# Mutating a nanobody against a nuclear pore complex subunit

The target is a protein from an unclassified Bacteroidota organism, annotated as a nuclear pore complex subunit; the sequence may be a single domain of it.

Target: MDVLNLKGTDDTPTIVLNAEEKVFNISGRSLPEDAASFYNPVLTWLDDFATTQSGVAMKFEVKLEYFNTASSKLLLDIFSKLESINSNNGNSVNLEWYYEDDDEDMMEAGEEYSELVELNFTLKQY

Starting nanobody: DVQLVESGGGLVQPGGSLRLSCAASESLAADTLIAWYRQGPGEQRELVAVIFSDGDLYYADSVKGRFTISRDNAKNMVYLLMSNLRPEDTAVYYCNRGKRDPWGQGTQVTVSS

Computed backbone of the complex, before any changes:
């Protein structure tokens, strides 16, 4: 599988999706002007993963300092695809959701996502 | 212990409309997250629509522009208005407050000519 490696900016997160090295990470700030266009490569990559990979134990890390409302929808789309990966081909997904010590909003966002999809969410304070 | 009960399903022709209801047995907090899911024949259950605790809405791409989720707190009801229905919308539809709630019996929607 090809590697997806997007370098972050002040307004867009760093994204590394590498099946060979088993690195799956979204980090930084998510304020894209067009969230659907920004996240479409991620959704496509996950679709390709779902059809080509089997028996992979994926640790998917999300460490966002902030994300806007448009991004919140695309994150749920991502988690729904991870739910499908977790259910098929002997793959498994553990999603790690990071939030800062005093960031109650980010903690609550992780809790709400964990309620909506059949994934193992590990909420990690830093 | 709050119970959520789905109703309003039925048989409808392609292009038709239905409104599903999700009735709570007790008064819900106005900011309670409510989600609709569906499961078609031989398919995995999928998320369809959400009202988040902050009032923001989510729709799966397959239903965007055709389905509308809404809440009536005075009646303890959440609705899923489905319009321009297609055969692929045929499924049992479920509502709950997320995966911590047990799955209800659901309500069957069948779209067939």
């Amino acid at each position: 599988m090809d590697v997806l490696n997007l370098k972050g900016t002040d307004d867009t997160p760093t994204i590394v999706l590498n099946a060979e090295e088993k690195v799956f990470n979204i980090s930084g700030r998510s304020l894209p002007e067009d969230a659907a266009s920004f996240y479409n490569p991620v959704l496509t990559w996950l679709d390709d993963f779902a059809t080509t990979q089997s028996g992979v134990a994926m640790k998917f890390e999300v460490k966002l300092e902030y994300f806007n409302t448009a991004s919140s929808k695309l994150l749920l789309d991502i988690f729904s695809k991870l739910e499908s990966i977790n259910s098929n081909n002997g793959n498994s997904v553990n999603l790690e959701w990071y939030y800062e010590d005093d960031d109650e909003d980010m903690m609550e966002a992780g809790e709400e996502y964990s309620e909506l999809v059949e994934l193992n969410f590990t909420l990690k304070q830093y | 212990d709050v119970q959520l009960v789905e109703s309003g399903g039925g048989l409808v022709q392609p292009g038709g409309s239905l409104r599903l209801s999700c009735a709570a047995s007790e008064s819900l907090a106005a900011d309670t997250l409510i989600a609709w899911y569906r499961q078609g024949p031989g398919e995995q259950r999928e998320l369809v629509a959400v009202i988040f605790s902050d009032g923001d809405l989510y729709y799966a791409d397959s239903v965007k522009g055709r389905f509308t989720i809404s809440r009536d707190n005075a009646k303890n009801m959440v609705y899923l208005l489905m319009s321009n229905l297609r055969p692929e919308d045929t499924a049992v539809y479920y509502c709950n407050r997320g995966k911590r709630d047990p799955w209800g019996q659901g309500t069957q929607v069948t779209v067939s000519s």

The site combines two helical stretches of the target, T69 to D77 and E112 to L116, with the loop that follows the second. The nanobody's L33, V50 and F52 gather around target L116, Y58 meets the first helix, and K99 and R100 of CDR3 engage target E115. Numbering is sequential along each chain, not by an antibody scheme.

Every structure here is a model, and every statement about binding comes from computation rather than experiment. Each trial mutates the parent, the best nanobody so far, and is compared with it.

## Trial 1: Y58W and K99W

This pair is predicted to diminish binding sharply. In the parent, Y58 lies against target K73, L76 and D77, while K99 hydrogen-bonds to the target backbone around E115. The variant has no reliable pose, so neither tryptophan can be judged separately.

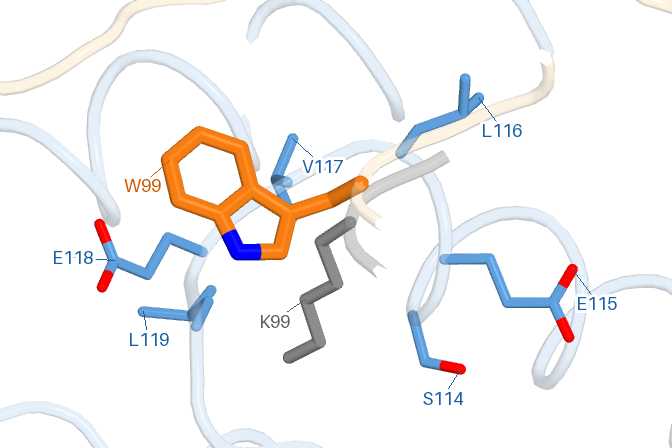
K99W beside target S114 to L119, with the old side chain gray, the new one orange and target residues blue. Only one of the repeated predictions is pictured each time, with dashes for its possible hydrogen bonds; some don't hold up in repeat predictions, and the text doesn't count them.

## Trial 2: Y58N and R100H

Predicted affinity falls steeply, and the model cannot place the variant with confidence. Asparagine lacks the ring that Y58 lays on the first helix, and mostly neutral histidine is a poor substitute in the salt bridge from R100 to target E115. Either loss could matter.

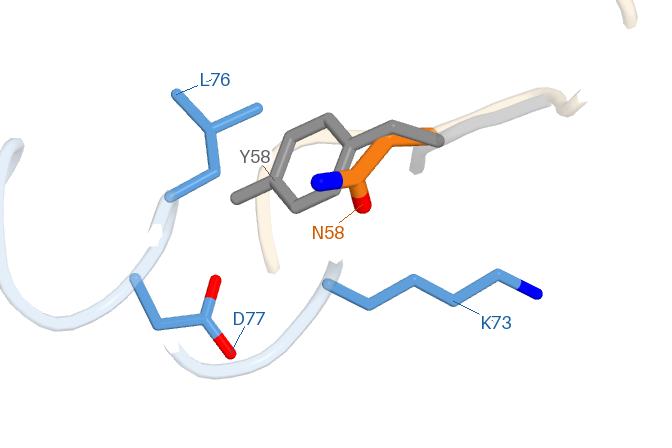
Y58N with target K73, L76 and D77.

## Trial 3: A30P and K99W

The variant is predicted to bind better and becomes the parent. W99 keeps the backbone pairing with target E115, hydrogen-bonds to the backbone of S114 and V117, and extends the packing to V117 and E118, although R100 loses a backbone bond to E115. Position 30, in CDR1, makes no lasting contact. The broad indole ring is the likelier cause, but the two mutations are not separated.

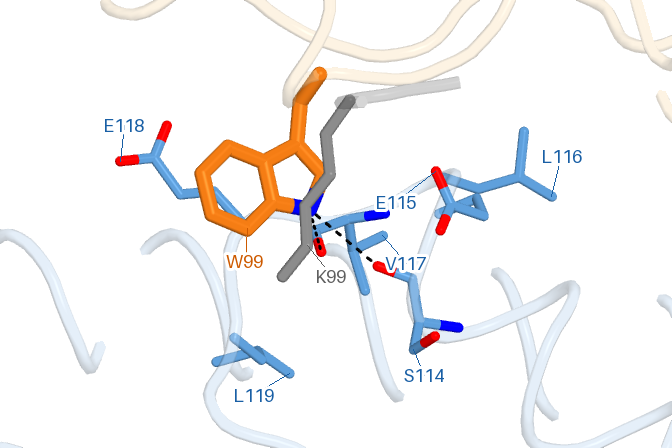
K99W along target S114 to L119.

## Trial 4: S53Y, D56Q and Y58W

These CDR2 mutations are predicted to diminish binding greatly. Y53 rests against target E112 but gives up the serine's hydrogen bond to it. Q56 packs on target T69, and W58 keeps a hydrogen bond to target D77 while adding one to the K73 backbone. The lost E112 bond and the removal of an acid near K73 are both plausible costs.

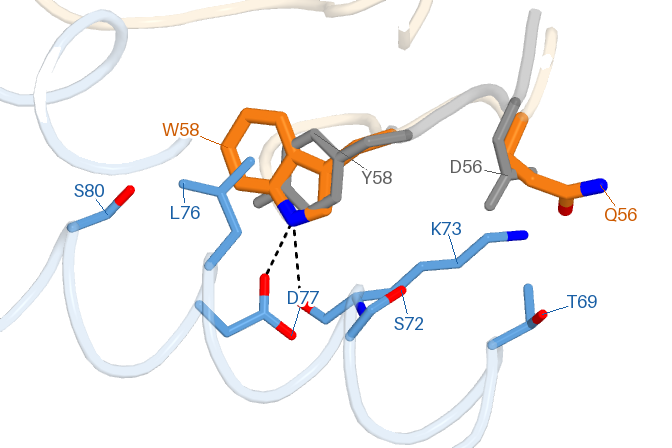
Y58W and D56Q near target T69, K73, L76 and D77.

## Trial 5: F52V, L57G and W99A

Predicted affinity drops a long way, with no dependable pose. All three side chains shrink: F52 had covered target L76 and L116, W99 had covered E115, V117 and E118, and L57 had only grazed K73. Lost nonpolar surface is a reasonable explanation.

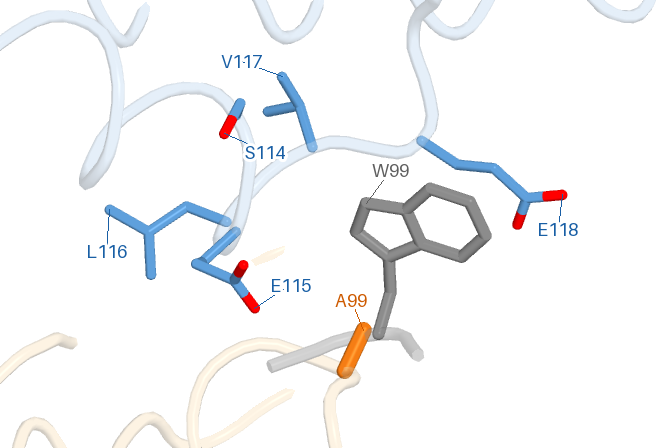
W99A, laid onto the parent's pose, with target S114 to E118.

## Trial 6: F52H and L57E

The nanobody is predicted to bind much worse. H52 no longer packs on target L76 and only brushes E112 and L116, suggesting that a smaller, polar ring suits these leucines poorly. E57 forms no salt bridge with nearby target K73. The bond from S53 to target E112 also disappears, as does the packing of Y58 on D77.

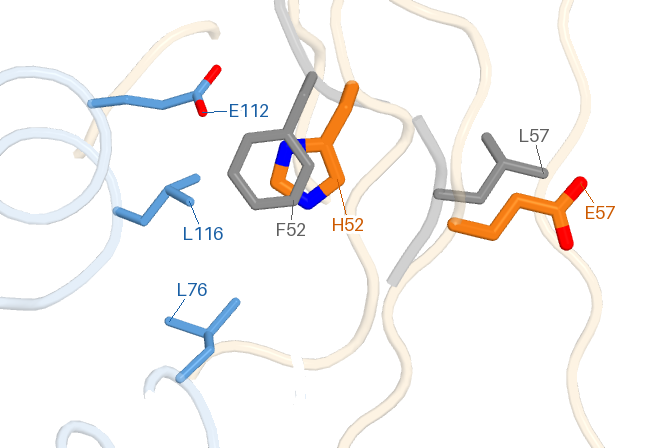
F52H and L57E with target L76, E112 and L116.

## Trial 7: D56N and L57K

Predicted affinity falls heavily. Both positions remain at the fringe of the interface, but the pair removes a negative charge and adds a positive one near target K73, which may be unfavorable. Farther away, W99 loses its packing on target E115 and its bonds to S114 and V117, a change the local contacts do not explain.

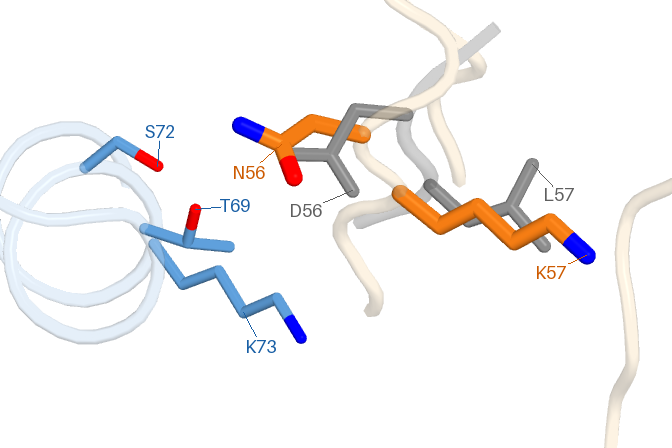
D56N and L57K near target T69, S72 and K73.

## Trial 8: Y58W and D101S

This combination is predicted to boost binding and is carried forward. W58 preserves the tyrosine's packing and its hydrogen bond to target D77, and adds a bond to the K73 backbone. F52 now reaches target Y113, and S53 gains a backbone bond to E112.

Position 101 has no stable contact, though losing an acid may help near an acidic target surface. Y58W also appeared in trials 1 and 4, so its value appears to depend on the mutations around it.

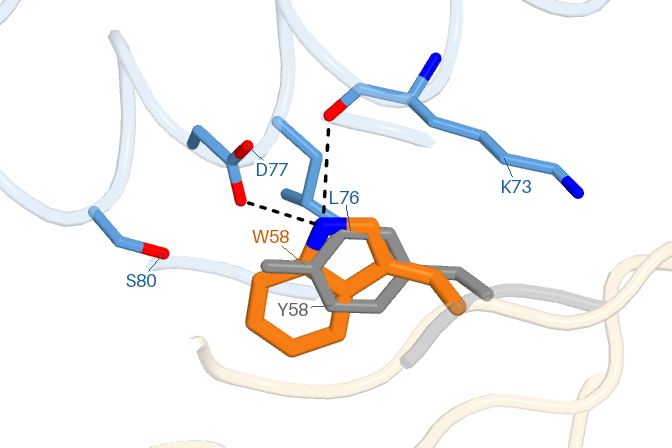
Y58W against target K73, L76, D77 and S80.

## Trial 9: Y59H and R100F

The variant is predicted to bind far worse, and its pose is uncertain. Y59 only skims target D77, whereas the parent's R100 forms a salt bridge with target E115 and bonds to the S114 backbone. Phenylalanine's side chain can do neither, making it the stronger suspect.

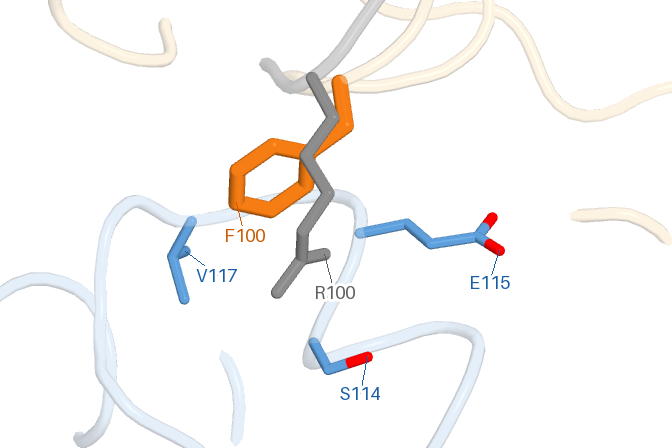
R100F with target S114, E115 and V117.

## Trial 10: I34L, D54G and D56E

Predicted affinity rises, and this variant becomes the parent. D56 had by now formed a salt bridge with target K73; E56, one methylene longer, keeps it and also packs on target T69. Positions 34 and 54 make no sustained contact, but could contribute through loop shape or charge, so the gain belongs to the set.

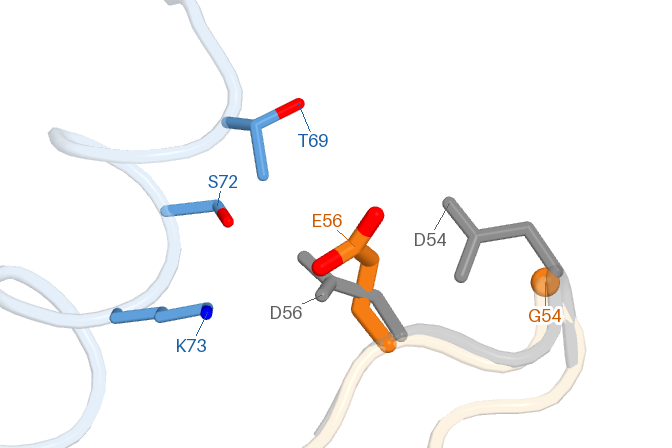
D56E and D54G near target T69, S72 and K73.

## Trial 11: L33F, V50L and R100N

The three are predicted to diminish binding severely, leaving no trustworthy pose. L33 and V50 both touch target L116, and larger side chains may crowd it. R100N also removes the charge that pairs with target E115.

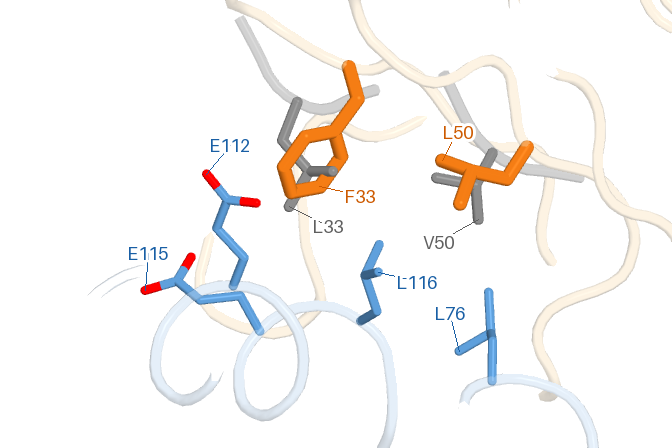
L33F and V50L around target L76, E112, E115 and L116.

## Trial 12: F52Y, S53Y and G98K

Predicted affinity plunges, and no convincing pose emerges. F52Y adds a hydroxyl to a ring packed among target L76, E112, Y113 and L116. S53Y replaces a compact hydrogen-bonding partner of E112, and G98K puts a long side chain beside target E115. Any of these could disturb the fit.

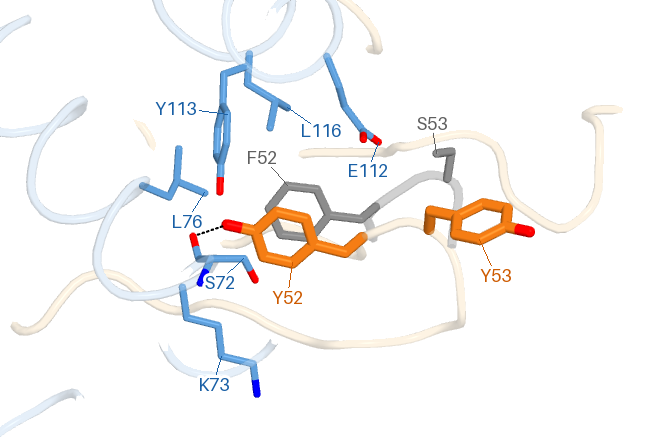
F52Y and S53Y with target L76, E112, Y113 and L116.

## Trial 13: L57N and W99Y

The variant is predicted to bind worse, though the drop is less severe than the earlier ones. Y99 retains the backbone pairing with target E115 and the packing on V117 and E118, but loses the E115 packing and the bonds to S114 and V117. N57 loses the backbone bond that L57 makes to target K73 in this parent. Tyrosine seems to do only part of tryptophan's work.

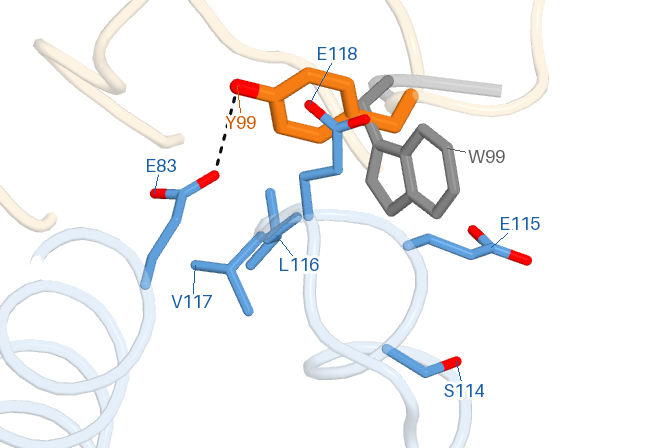
W99Y beside target S114 to E118.

## Trial 14: E56L and W99R

Predicted affinity falls markedly. R99 keeps the hydrogen bonds to the target backbone and gains a salt bridge with E118, but no longer packs on V117. L56 trades its salt bridge with target K73 for simple packing. The bonds from L57 to K73 and from R100 to target S114 are lost too, and the new charge pair does not appear to compensate.

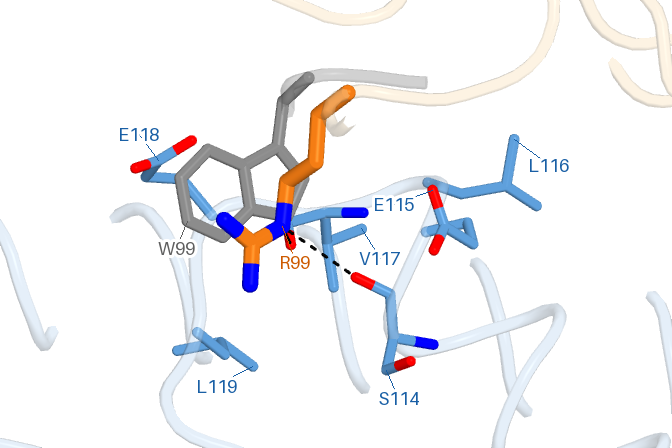
W99R along target S114 to L119.

## Trial 15: L34I and W99R

Again the nanobody is predicted to bind much worse. R99 pairs with target E118 but loses the V117 packing and the bonds to S114 and V117, while CDR2 loses contacts with target E112 and K73. Here E56 is retained and position 34 stays out of contact, which strengthens the inference that position 99 favors a broad ring over a positive charge.

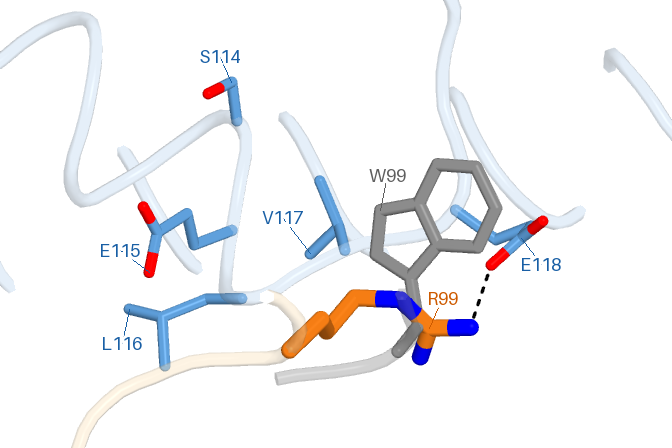
W99R with target S114 to E118.

## Trial 16: S53Y and Y59L

These mutations are predicted to diminish binding substantially. Y53 hardly reaches target E112, to which the serine had bonded through both side chain and backbone. L59 gives up only a glancing contact with target D77. With trials 4 and 12, this suggests that tyrosine is too bulky at position 53.

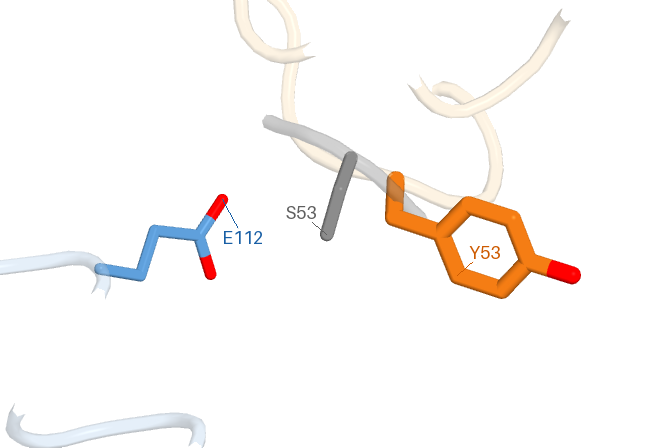
S53Y beside target E112.

## Trial 17: F52L and G98D

Predicted affinity declines steeply, and the model finds no secure pose. Leucine stays nonpolar but lacks the flat face that F52 presents to target L76, Y113 and L116. D98 would also bring an acid close to target E115, inviting repulsion.

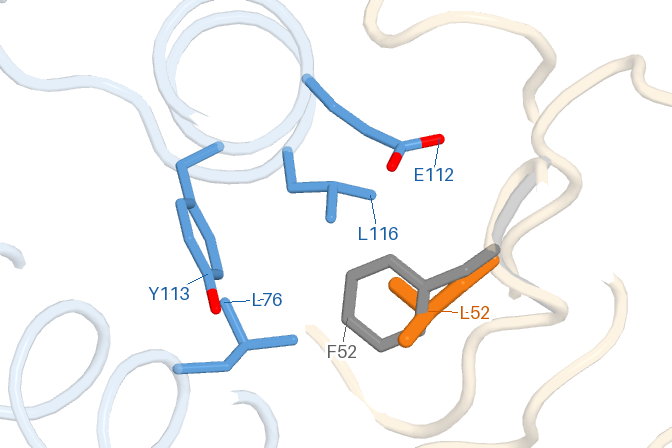
F52L, laid onto the parent's pose, with target L76, E112, Y113 and L116.

## Trial 18: F52L, E56T and G98R

The variant is predicted to bind far worse, again without a reliable placement. It gives up both the ring at position 52 and the acid that pairs with target K73. Any attraction between R98 and target E115 seems insufficient to offset this.

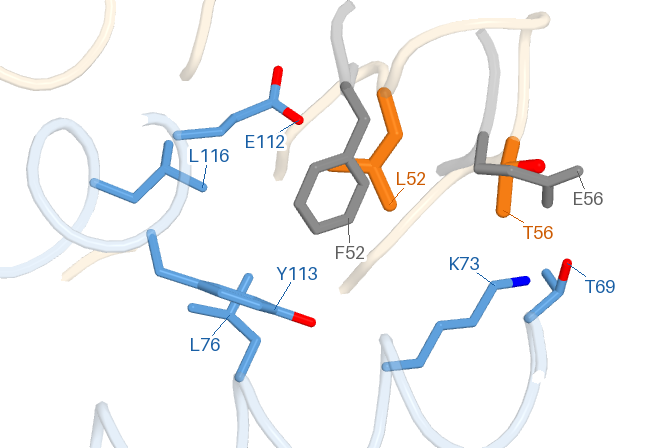
F52L and E56T, laid onto the parent's pose, with target T69, K73, L76 and L116.

## Trial 19: L57Y and G98R

This pair is predicted to diminish binding strongly. R98 packs on target E115 without forming a salt bridge, and Y57 loses the backbone bond to target K73. F52 also leaves target E112, and R100 loses its bond to S114. The added bulk may displace neighbors that were already well seated.

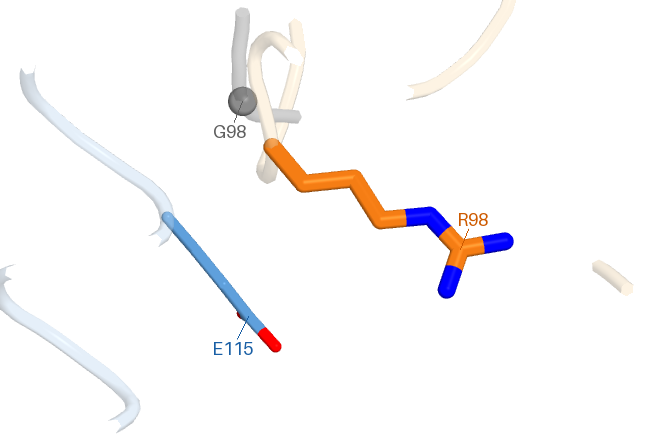
G98R beside target E115.

## The final design

The best design is that of trial 10, carrying A30P, I34L, D54G, D56E, Y58W, K99W and D101S. It has a confidently modelled interface and is predicted to bind far better than the starting nanobody.

Final nanobody: DVQLVESGGGLVQPGGSLRLSCAASESLAPDTLLAWYRQGPGEQRELVAVIFSGGELWYADSVKGRFTISRDNAKNMVYLLMSNLRPEDTAVYYCNRGWRSPWGQGTQVTVSS

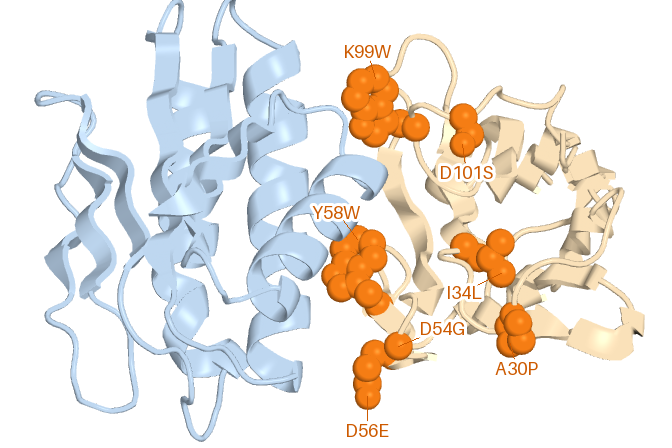
The final complex, with the target pale blue, the nanobody pale orange and side chains that differ from the start as orange spheres.

## What this target wants

The predictions favor a nonpolar center over target L76 and L116, built from the nanobody's F52, L33, L47 and V50. Along the first helix they favor W58, which packs while hydrogen-bonding to target K73 and D77, and an acid at position 56 to pair with K73. Around the second helix and its loop, they favor a small hydrogen-bonding serine at 53 for target E112, tryptophan at 99 across E115 to E118, and arginine at 100 for E115.

They disfavor replacing F52, L57 or G98, putting tyrosine at 53, removing the charge at 56 or 100, and trading the ring at 99 for an extra salt bridge. Because every trial combined mutations, these preferences are inferences, and they are firmest where the same pattern recurs with different partners.